The starting design is an antibody Fv that sits against a largely helical, lysine- and arginine-rich face of a DUF4186 family protein from an unclassified Methylobacterium. All structures and outcomes described here are model predictions, not experimental results.

Target: MRHEKIREHYWSKPFDEKAAALVRKKGVDRVLSGISSRVASSIGKKANGFDGRQTKLEGNVIFYAQHATATCCRKCLSYWHDIPADRDLNPKESKYCEDLIVAYLRERLPSIESEKS

Starting design: VH: QVQLKESGPGLVAPSQSLSITCTVSGFSRTTDLDHWVRQPPGKGLEWLGVIFQTGRTKYNSALMSRVSISKDNSKSQVFLKMKSLQTDDTAMYYCARVEENVEDWDIEIMYWGQGTSVTVSS VL: QAVVTQESALTTSPGETVTLTCRSSTGAIDDEYDVNWVQEKPDHLFTGLIGGDPYRLPGVPARFSGSLIGDKAALTITGAQTEDEAIYFCALERSSRMVFGGGTKLTVL

Predicted starting complex, target first:
């Protein structure tokens, strides 16, 4: 992944309390289960008038992942990942985005999830 | 909308294995996961485990050595397997599906199957 | 492992407000848990009532509401009806693991 200072910030930025609490409540497996849906709903379709507005900055750890990996909008996908914004994602591109988000969350989530028993 | 139906063997001999199939219809839209729960006669509910949309599982720690959950998405089926059954495994067995939208994680809808009776007896 | 405790039985009358409670042995029930309320009617008919934080499921009468009261979770039936006679279970959910309470038998006379 290409390194940039703003994206580097997201790899160490503390999660806000809502995002952290949601991980504790739902658990890592539930969060990971939501990634495919999130990619499809936020960036799956070609760019439209809402491009650049698909992903909030906080409140959900998947949003942090999308900002950190530049999978947060179609403009970011085009600039950082050379994925054209004028068509829907194909299955390989969707998988690529999902894998980036998974990689981020697997690195970050163990540091915030309280172990349950 | 979402409907679940369990199908199992009814009667099982002690020390044998149990297999129950949950058939799900009425398609979920976003994120779902499937639980297995049992109720012994005259007793409360006992959670057995869960399978996530990804295929990962979690189990009741007291039973995890004997319980296995799997699924076949092409048939919309979820499977419960238990080994080394004893008479105290006699119960009604239920599958339950939780549906939620990842953006509305504060909303959780749980659908229950009708249950299937399993008796463990010689 | 948590033990979830509910009243074993409660009696109410049509039109009355009744509150069922759910307590965890491991501490206060707070917003880091999902609390589910499930109704059991004869013969082993389970229907979800309340899920999430706390969300009334579609088709569930408005007289049912979920809340947190002190350290406990609560199911309130405002204006109980005779068809509300049933067994009510709470389930505490965290990280998709569930622990059920023992159930409360509600009698409506």
């Amino acid at each position: 992944m290409r390194h940039e200072k703003i994206r580097e910030h997201y790899w160490s930025k503390p999660f806000d309390e809502k995002a952290a609490a949601l991980v504790r409540k739902k658990g890592v497996d539930r969060v990971l289960s939501g990634i495919s849906s999130r990619v499809a709903s936020s960036i799956g379709k070609k760019a439209n008038g809402f491009d650049g507005r698909q992903t909030k900055l906080e409140g959900n750890v998947i949003f942090y992942a999308q900002h950190a990996t530049a999978t947060c909008c179609r403009k970011c996908l085009s600039y950082w990942h050379d994925i054209p914004a004028d068509r829907d994602l194909n299955p390989k591109e969707s998988k690529y985005c999902e894998d980036l988000i998974v990689a981020y969350l697997r690195e970050r989530l163990p540091s915030i999830e309280s172990e349950k028993s | 909308q979402v409907q679940l139906k369990e199908s199992g063997p009814g009667l099982v001999a002690p020390s044998q294995s149990l297999s129950i199939t949950c058939t799900v219809s009425g398609f979920s839209r976003t994120t779902d996961l499937d639980h297995w729960v049992r109720q012994p006669p005259g007793k409360g509910l006992e959670w057995l485990g869960v399978i996530f949309q990804t295929g990962r599982t979690k189990y009741n720690s007291a039973l995890m050595s004997r319980v296995s959950i799997s699924k076949d998405n092409s048939k919309s089926q979820v499977f419960l397997k238990m080994k080394s059954l004893q008479t105290d495994d006699t119960a009604m067995y239920y599958c339950a599906r939780v549906e939620e939208n990842v953006e509305d994680w504060d909303i959780e809808i749980m659908y229950w199957g009708q249950g299937t009776s399993v008796t463990v007896s010689s | 492992q948590a033990v979830v405790t509910q009243e074993s039985a409660l009696t109410t009358s049509p039109g009355e407000t009744v509150t069922l409670t759910c307590r965890s042995s491991t501490g206060a029930i707070d917003d880091e848990y999902d609390v589910n309320w499930v109704q059991e009617k004869p013969d082993h008919l389970f229907t979800g009532l309340i899920g999430g934080d706390p969300y009334r499921l579609p088709g569930v009468p408005a007289r049912f509401s979920g809340s947190l009261i002190g350290d406990k979770a609560a199911l309130t039936i405002t204006g109980a009806q005779t068809e509300d006679e049933a067994i009510y279970f709470c389930a505490l959910e965290r990280s998709s693991r569930m622990v059920f309470g023992g159930g409360t038998k509600l009698t409506v006379l």

Numbering is sequential along each chain. Heavy-chain E100 and E108 form salt bridges with target K26 and R30, while heavy-chain F52 rests against target D29 and R30. The light chain meets the neighboring stretch, where its D34 pairs with target K25 and K26.

The first design combines light-chain E32->R and S95->F, and predicted affinity stays about level. Light-chain R32 gives up the salt bridge to target R24. Light-chain F95 trades a backbone hydrogen bond with target K25 for packing along target K25 to G27, I112 and E113. Gain and loss may cancel, and the starting design remains the incumbent.

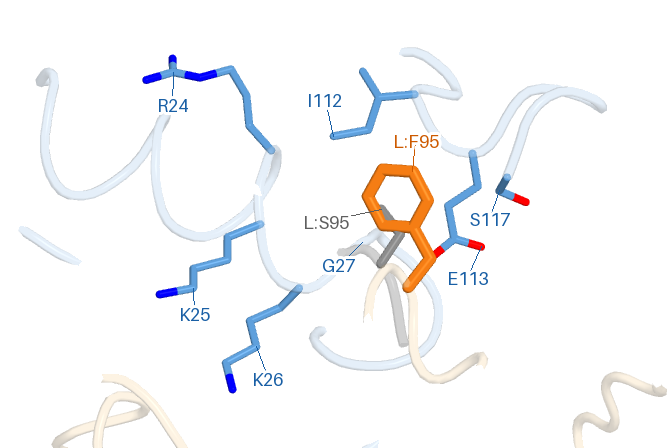
Light-chain S95->F near target K25, K26, G27 and I112, with the old side chain gray, the new one orange and target residues blue. These views use one predicted model apiece and draw its polar contacts as dashes; the discussion ignores those that don't recur across predictions.

Light-chain S95->Q alone gives a better predicted binder and becomes the incumbent. This CDR-L3 glutamine keeps the backbone hydrogen bond with target K25, adds a hydrogen bond to the backbone of target R24, and lies against target K26 and G27. Its longer polar side chain seems to reach backbone that serine cannot.

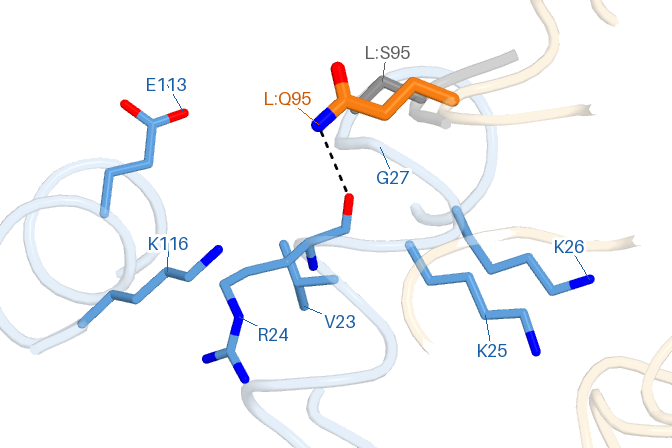
Light-chain S95->Q beside target R24, K25, K26 and G27.

With heavy-chain T31->N and E103->D, predicted affinity rises, and both swaps are kept. In CDR-H1, N31 retains threonine's packing against target S33 and G34 and adds hydrogen bonds to target S33 and the R30 backbone. In CDR-H3, the shorter D103 keeps the salt bridge to target R38 but loses other contacts. The new hydrogen bonds are a plausible cause, though neither swap is tested alone.

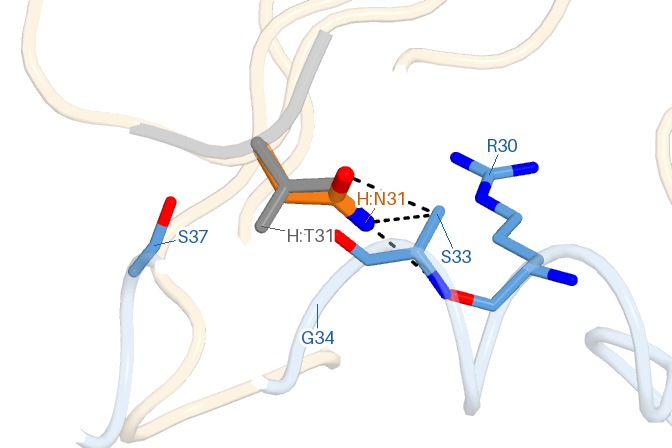
Heavy-chain T31->N with target R30, S33, G34 and S37.

The next design carries heavy-chain W105->F with light-chain E32->G and E93->D, and it outperforms the incumbent in silico. Heavy-chain W105 lies against target L22, K26, R30 and V31, whereas F105 occupies a different patch, formed by target R38, N60, I62 and F63. Heavy-chain Q53 and V102 gain hydrogen bonds to the target helix, while the light-chain swaps give up salt bridges to target R24 and R30. The reseated CDR-H3 may outweigh those losses, but the effects cannot be separated. All three swaps carry forward.

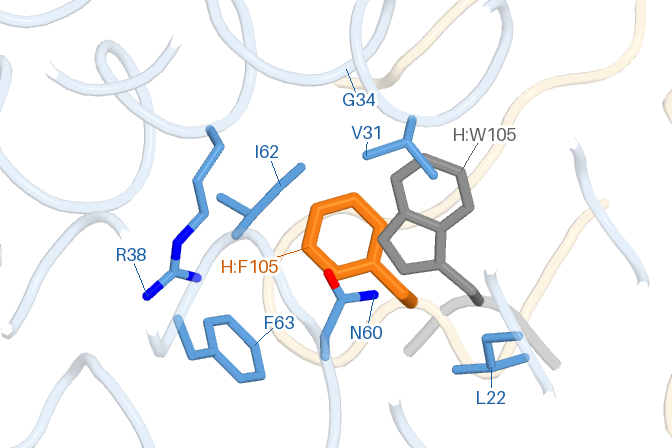
Heavy-chain W105->F among target L22, V31, R38, N60, I62 and F63.

Heavy-chain L33->W, K58->N and E100->Y together come out far behind in the prediction. Heavy-chain W33 still leans on target R30, and heavy-chain position 58 only grazes target D29 either way. Heavy-chain Y100 loses the salt bridge to target R30, and several heavy-chain hydrogen bonds to the helix disappear. Light-chain acids pick up target R30, apparently without making up for the missing charge or added bulk.

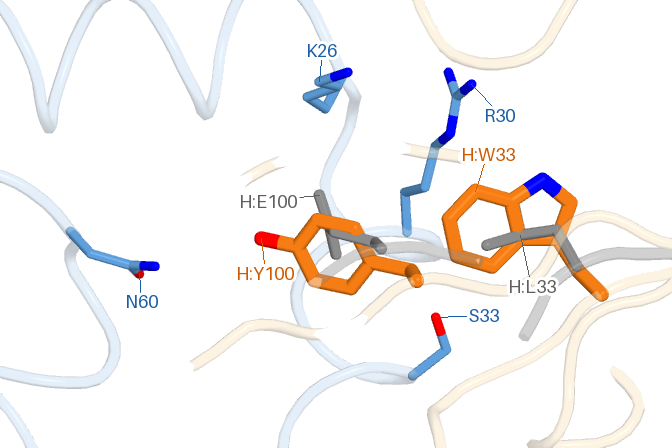
Heavy-chain E100->Y and L33->W around target K26, R30, S33 and N60.

Pairing heavy-chain N31->T with F105->Q makes predicted affinity fall sharply. The threonine holds no stable contact where asparagine made hydrogen bonds. The glutamine bonds to target N60 but abandons the packing against target R38, I62 and F63, suggesting that a polar side chain suits this partly hydrophobic patch poorly. Either swap could be responsible.

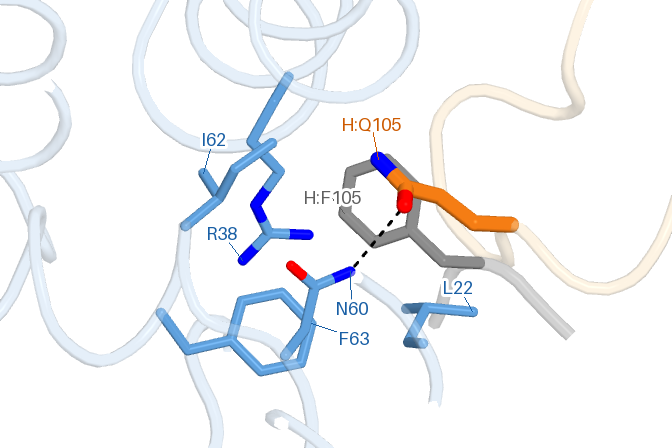
Heavy-chain F105->Q near target R38, N60, I62 and F63.

Light-chain R94->H leaves the prediction essentially unchanged, so the incumbent stays. Both side chains only skim the target around K25, which probably explains the tolerance at this CDR-L3 position.

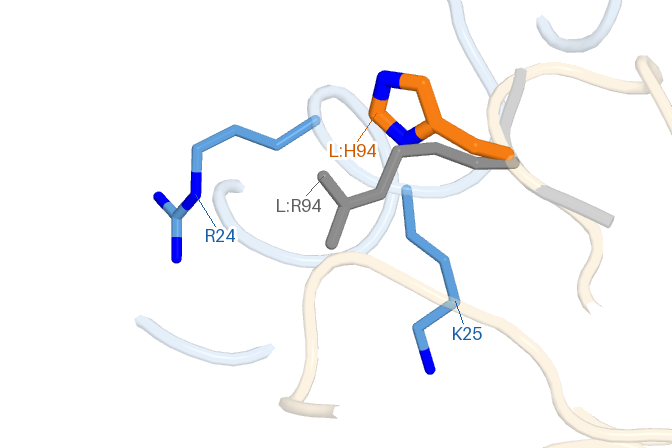
Light-chain R94->H beside target R24 and K25.

A design with heavy-chain F52->N and D104->Y plus light-chain D93->R is a much poorer predicted binder. It cannot be placed reliably on the target, so there are no new contacts to explain the result. Losing the ring that covers target D29, R30 and S33 could contribute, as could putting a light-chain arginine near target R30.

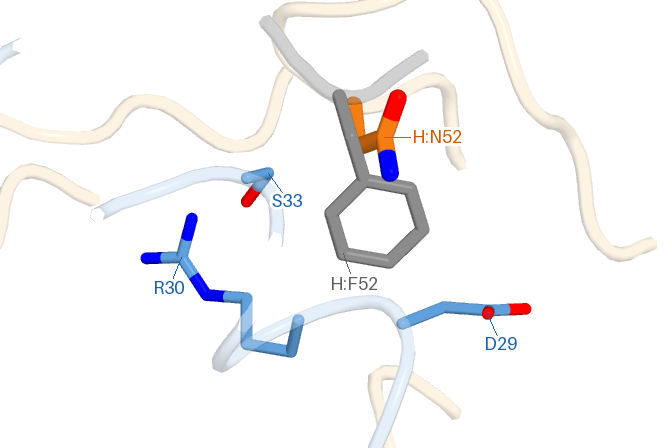
Heavy-chain F52->N with target D29, R30 and S33.

After light-chain G32->T, predicted affinity holds about steady, and the swap is not kept. Glycine and threonine alike merely brush target K25 from CDR-L1. Salt bridges to target K26 and R30 appear elsewhere, with no evident benefit.

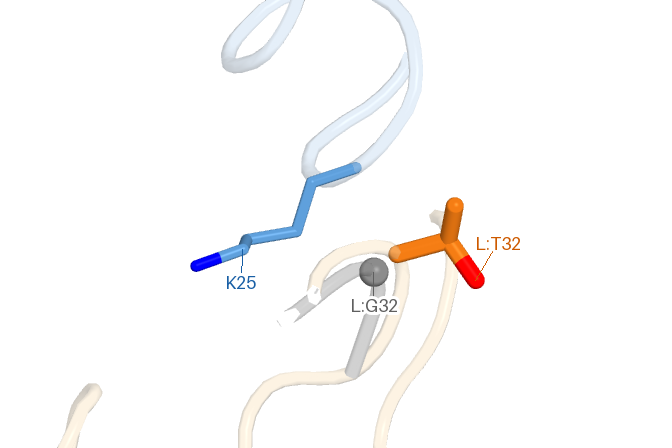
Light-chain G32->T next to target K25.

Heavy-chain V102->K underperforms by a wide margin in silico. The CDR-H3 valine fits against target S37 and R38 and makes a backbone hydrogen bond to the latter, while lysine finds no lasting contact. A long, positive side chain is probably unwelcome beside that arginine. The disturbance spreads, with heavy-chain F52 and Q53 both losing their hold on target S33.

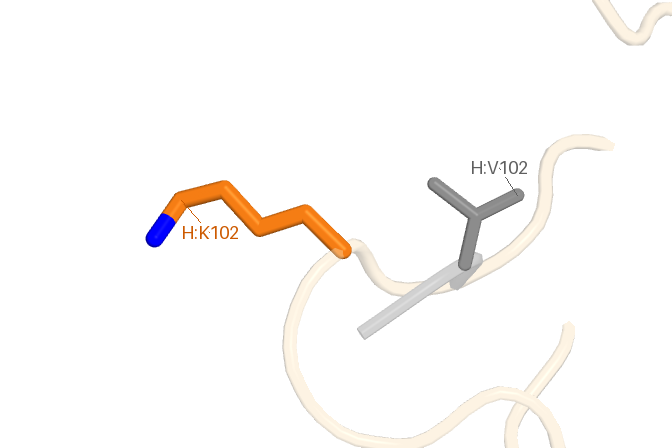
Heavy-chain V102->K, with the old binder overlaid on the new pose and no target residue near enough to draw.

Heavy-chain N31->Y with light-chain D34->E brings a steep fall in predicted affinity. The tyrosine covers target R30, S33 and G34 but makes none of asparagine's hydrogen bonds. The glutamate keeps the salt bridge to target K26 and loses that to K25. Heavy-chain F105 also shifts toward target L22 and K26, so the pair seems to change how the whole Fv sits.

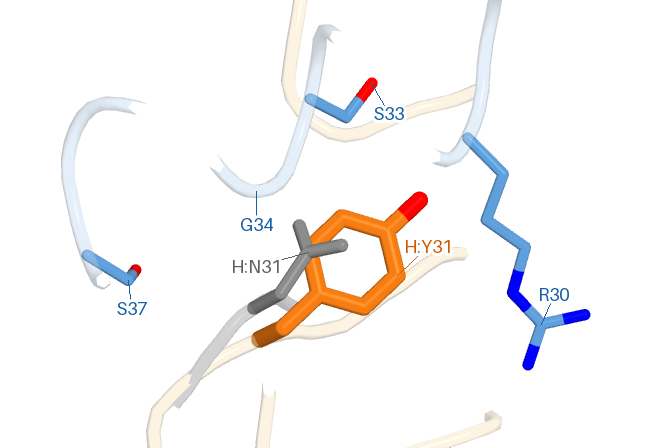
Heavy-chain N31->Y against target R30, S33, G34 and S37.

Light-chain Y33->T comes out roughly even in the prediction, and the incumbent stands. Neither residue does more than graze target K25, so this CDR-L1 ring appears to contribute little to the interface.

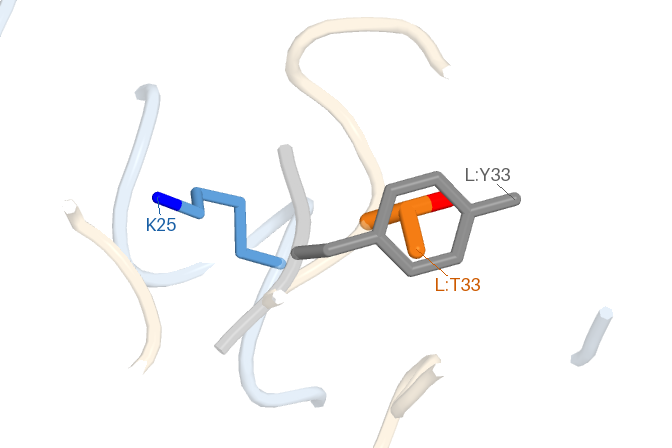
Light-chain Y33->T near target K25.

On its own, heavy-chain F52->Q yields a poorer predicted binder. In CDR-H2, a hydrogen bond to target D29 replaces the ring's packing across target D29, R30 and S33. Heavy-chain N31 also loses its bond to the target R30 backbone. The flat aromatic surface seems to be worth more here than the new polar contacts.

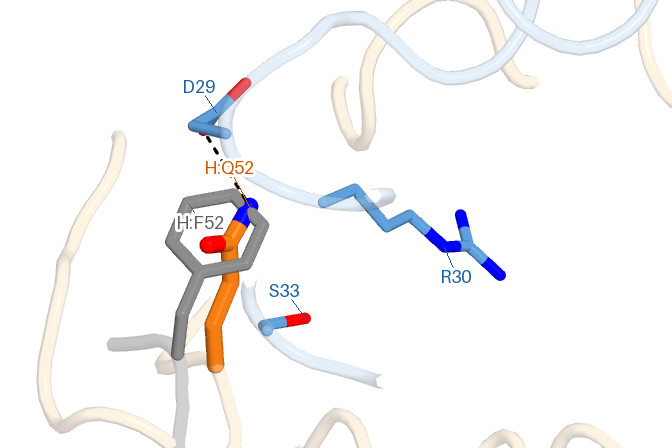
Heavy-chain F52->Q beside target D29, R30 and S33.

The design with heavy-chain N31->S and T54->D lands far behind the incumbent in the prediction. The shorter serine barely reaches the helix and loses asparagine's hydrogen bonds, while the aspartate touches target S33 as threonine does. Heavy-chain T30, Q53 and F105 lose contacts too. Serine's short reach is a likely cause, but a cost from the added charge cannot be excluded.

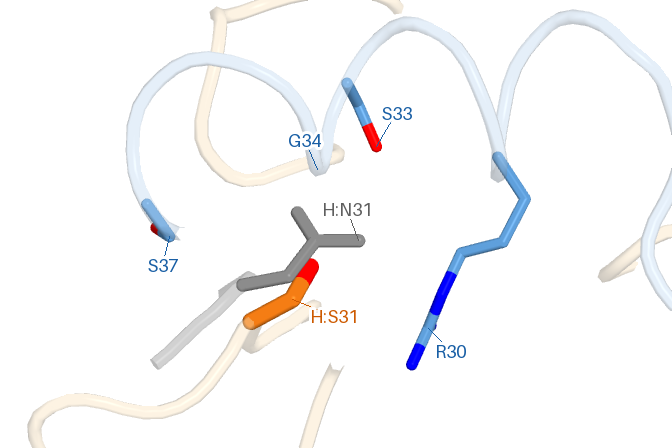
Heavy-chain N31->S with target R30, S33, G34 and S37.

The best design overall is the fourth, which carries heavy-chain T31->N, E103->D and W105->F with light-chain E32->G, E93->D and S95->Q. It is a far better predicted binder than the start, and its interface is modelled with confidence.

Final design: VH: QVQLKESGPGLVAPSQSLSITCTVSGFSRTNDLDHWVRQPPGKGLEWLGVIFQTGRTKYNSALMSRVSISKDNSKSQVFLKMKSLQTDDTAMYYCARVEENVDDFDIEIMYWGQGTSVTVSS VL: QAVVTQESALTTSPGETVTLTCRSSTGAIDDGYDVNWVQEKPDHLFTGLIGGDPYRLPGVPARFSGSLIGDKAALTITGAQTEDEAIYFCALDRQSRMVFGGGTKLTVL

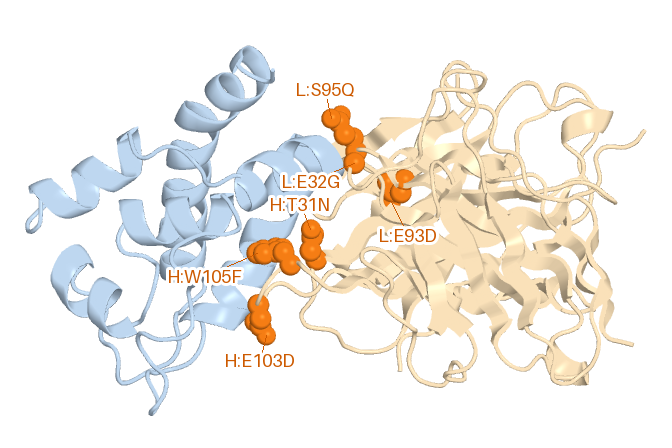
The whole final complex, with the target pale blue, the binder pale orange and side chains that differ from the start as orange spheres.

Against this target, the predictions favor a binder that follows the helix from target D29 to S41 closely and meets the surrounding basic residues with acids. Heavy-chain 52 does better as phenylalanine than as glutamine, and heavy-chain 102 much better as a compact valine than as lysine. Glutamine at light-chain 95 improves on serine, apparently by reaching the target R24 backbone. The predictions also favor a hydrogen-bonding asparagine at heavy-chain 31 and a phenylalanine at heavy-chain 105 against target I62 and F63, though that evidence comes only from combined swaps.

The favored design keeps heavy-chain E100 and E108 and light-chain D34 as partners for the cluster of target K25, K26 and R30. Light-chain 32, 33 and 94 lie at its rim and tolerate the single swaps tried. The predictions argue against a positive charge beside target R38 and against trading aromatic packing for a polar contact. More tentatively, they discourage replacing heavy-chain N31 or crowding target R30 with large rings at the expense of an acid.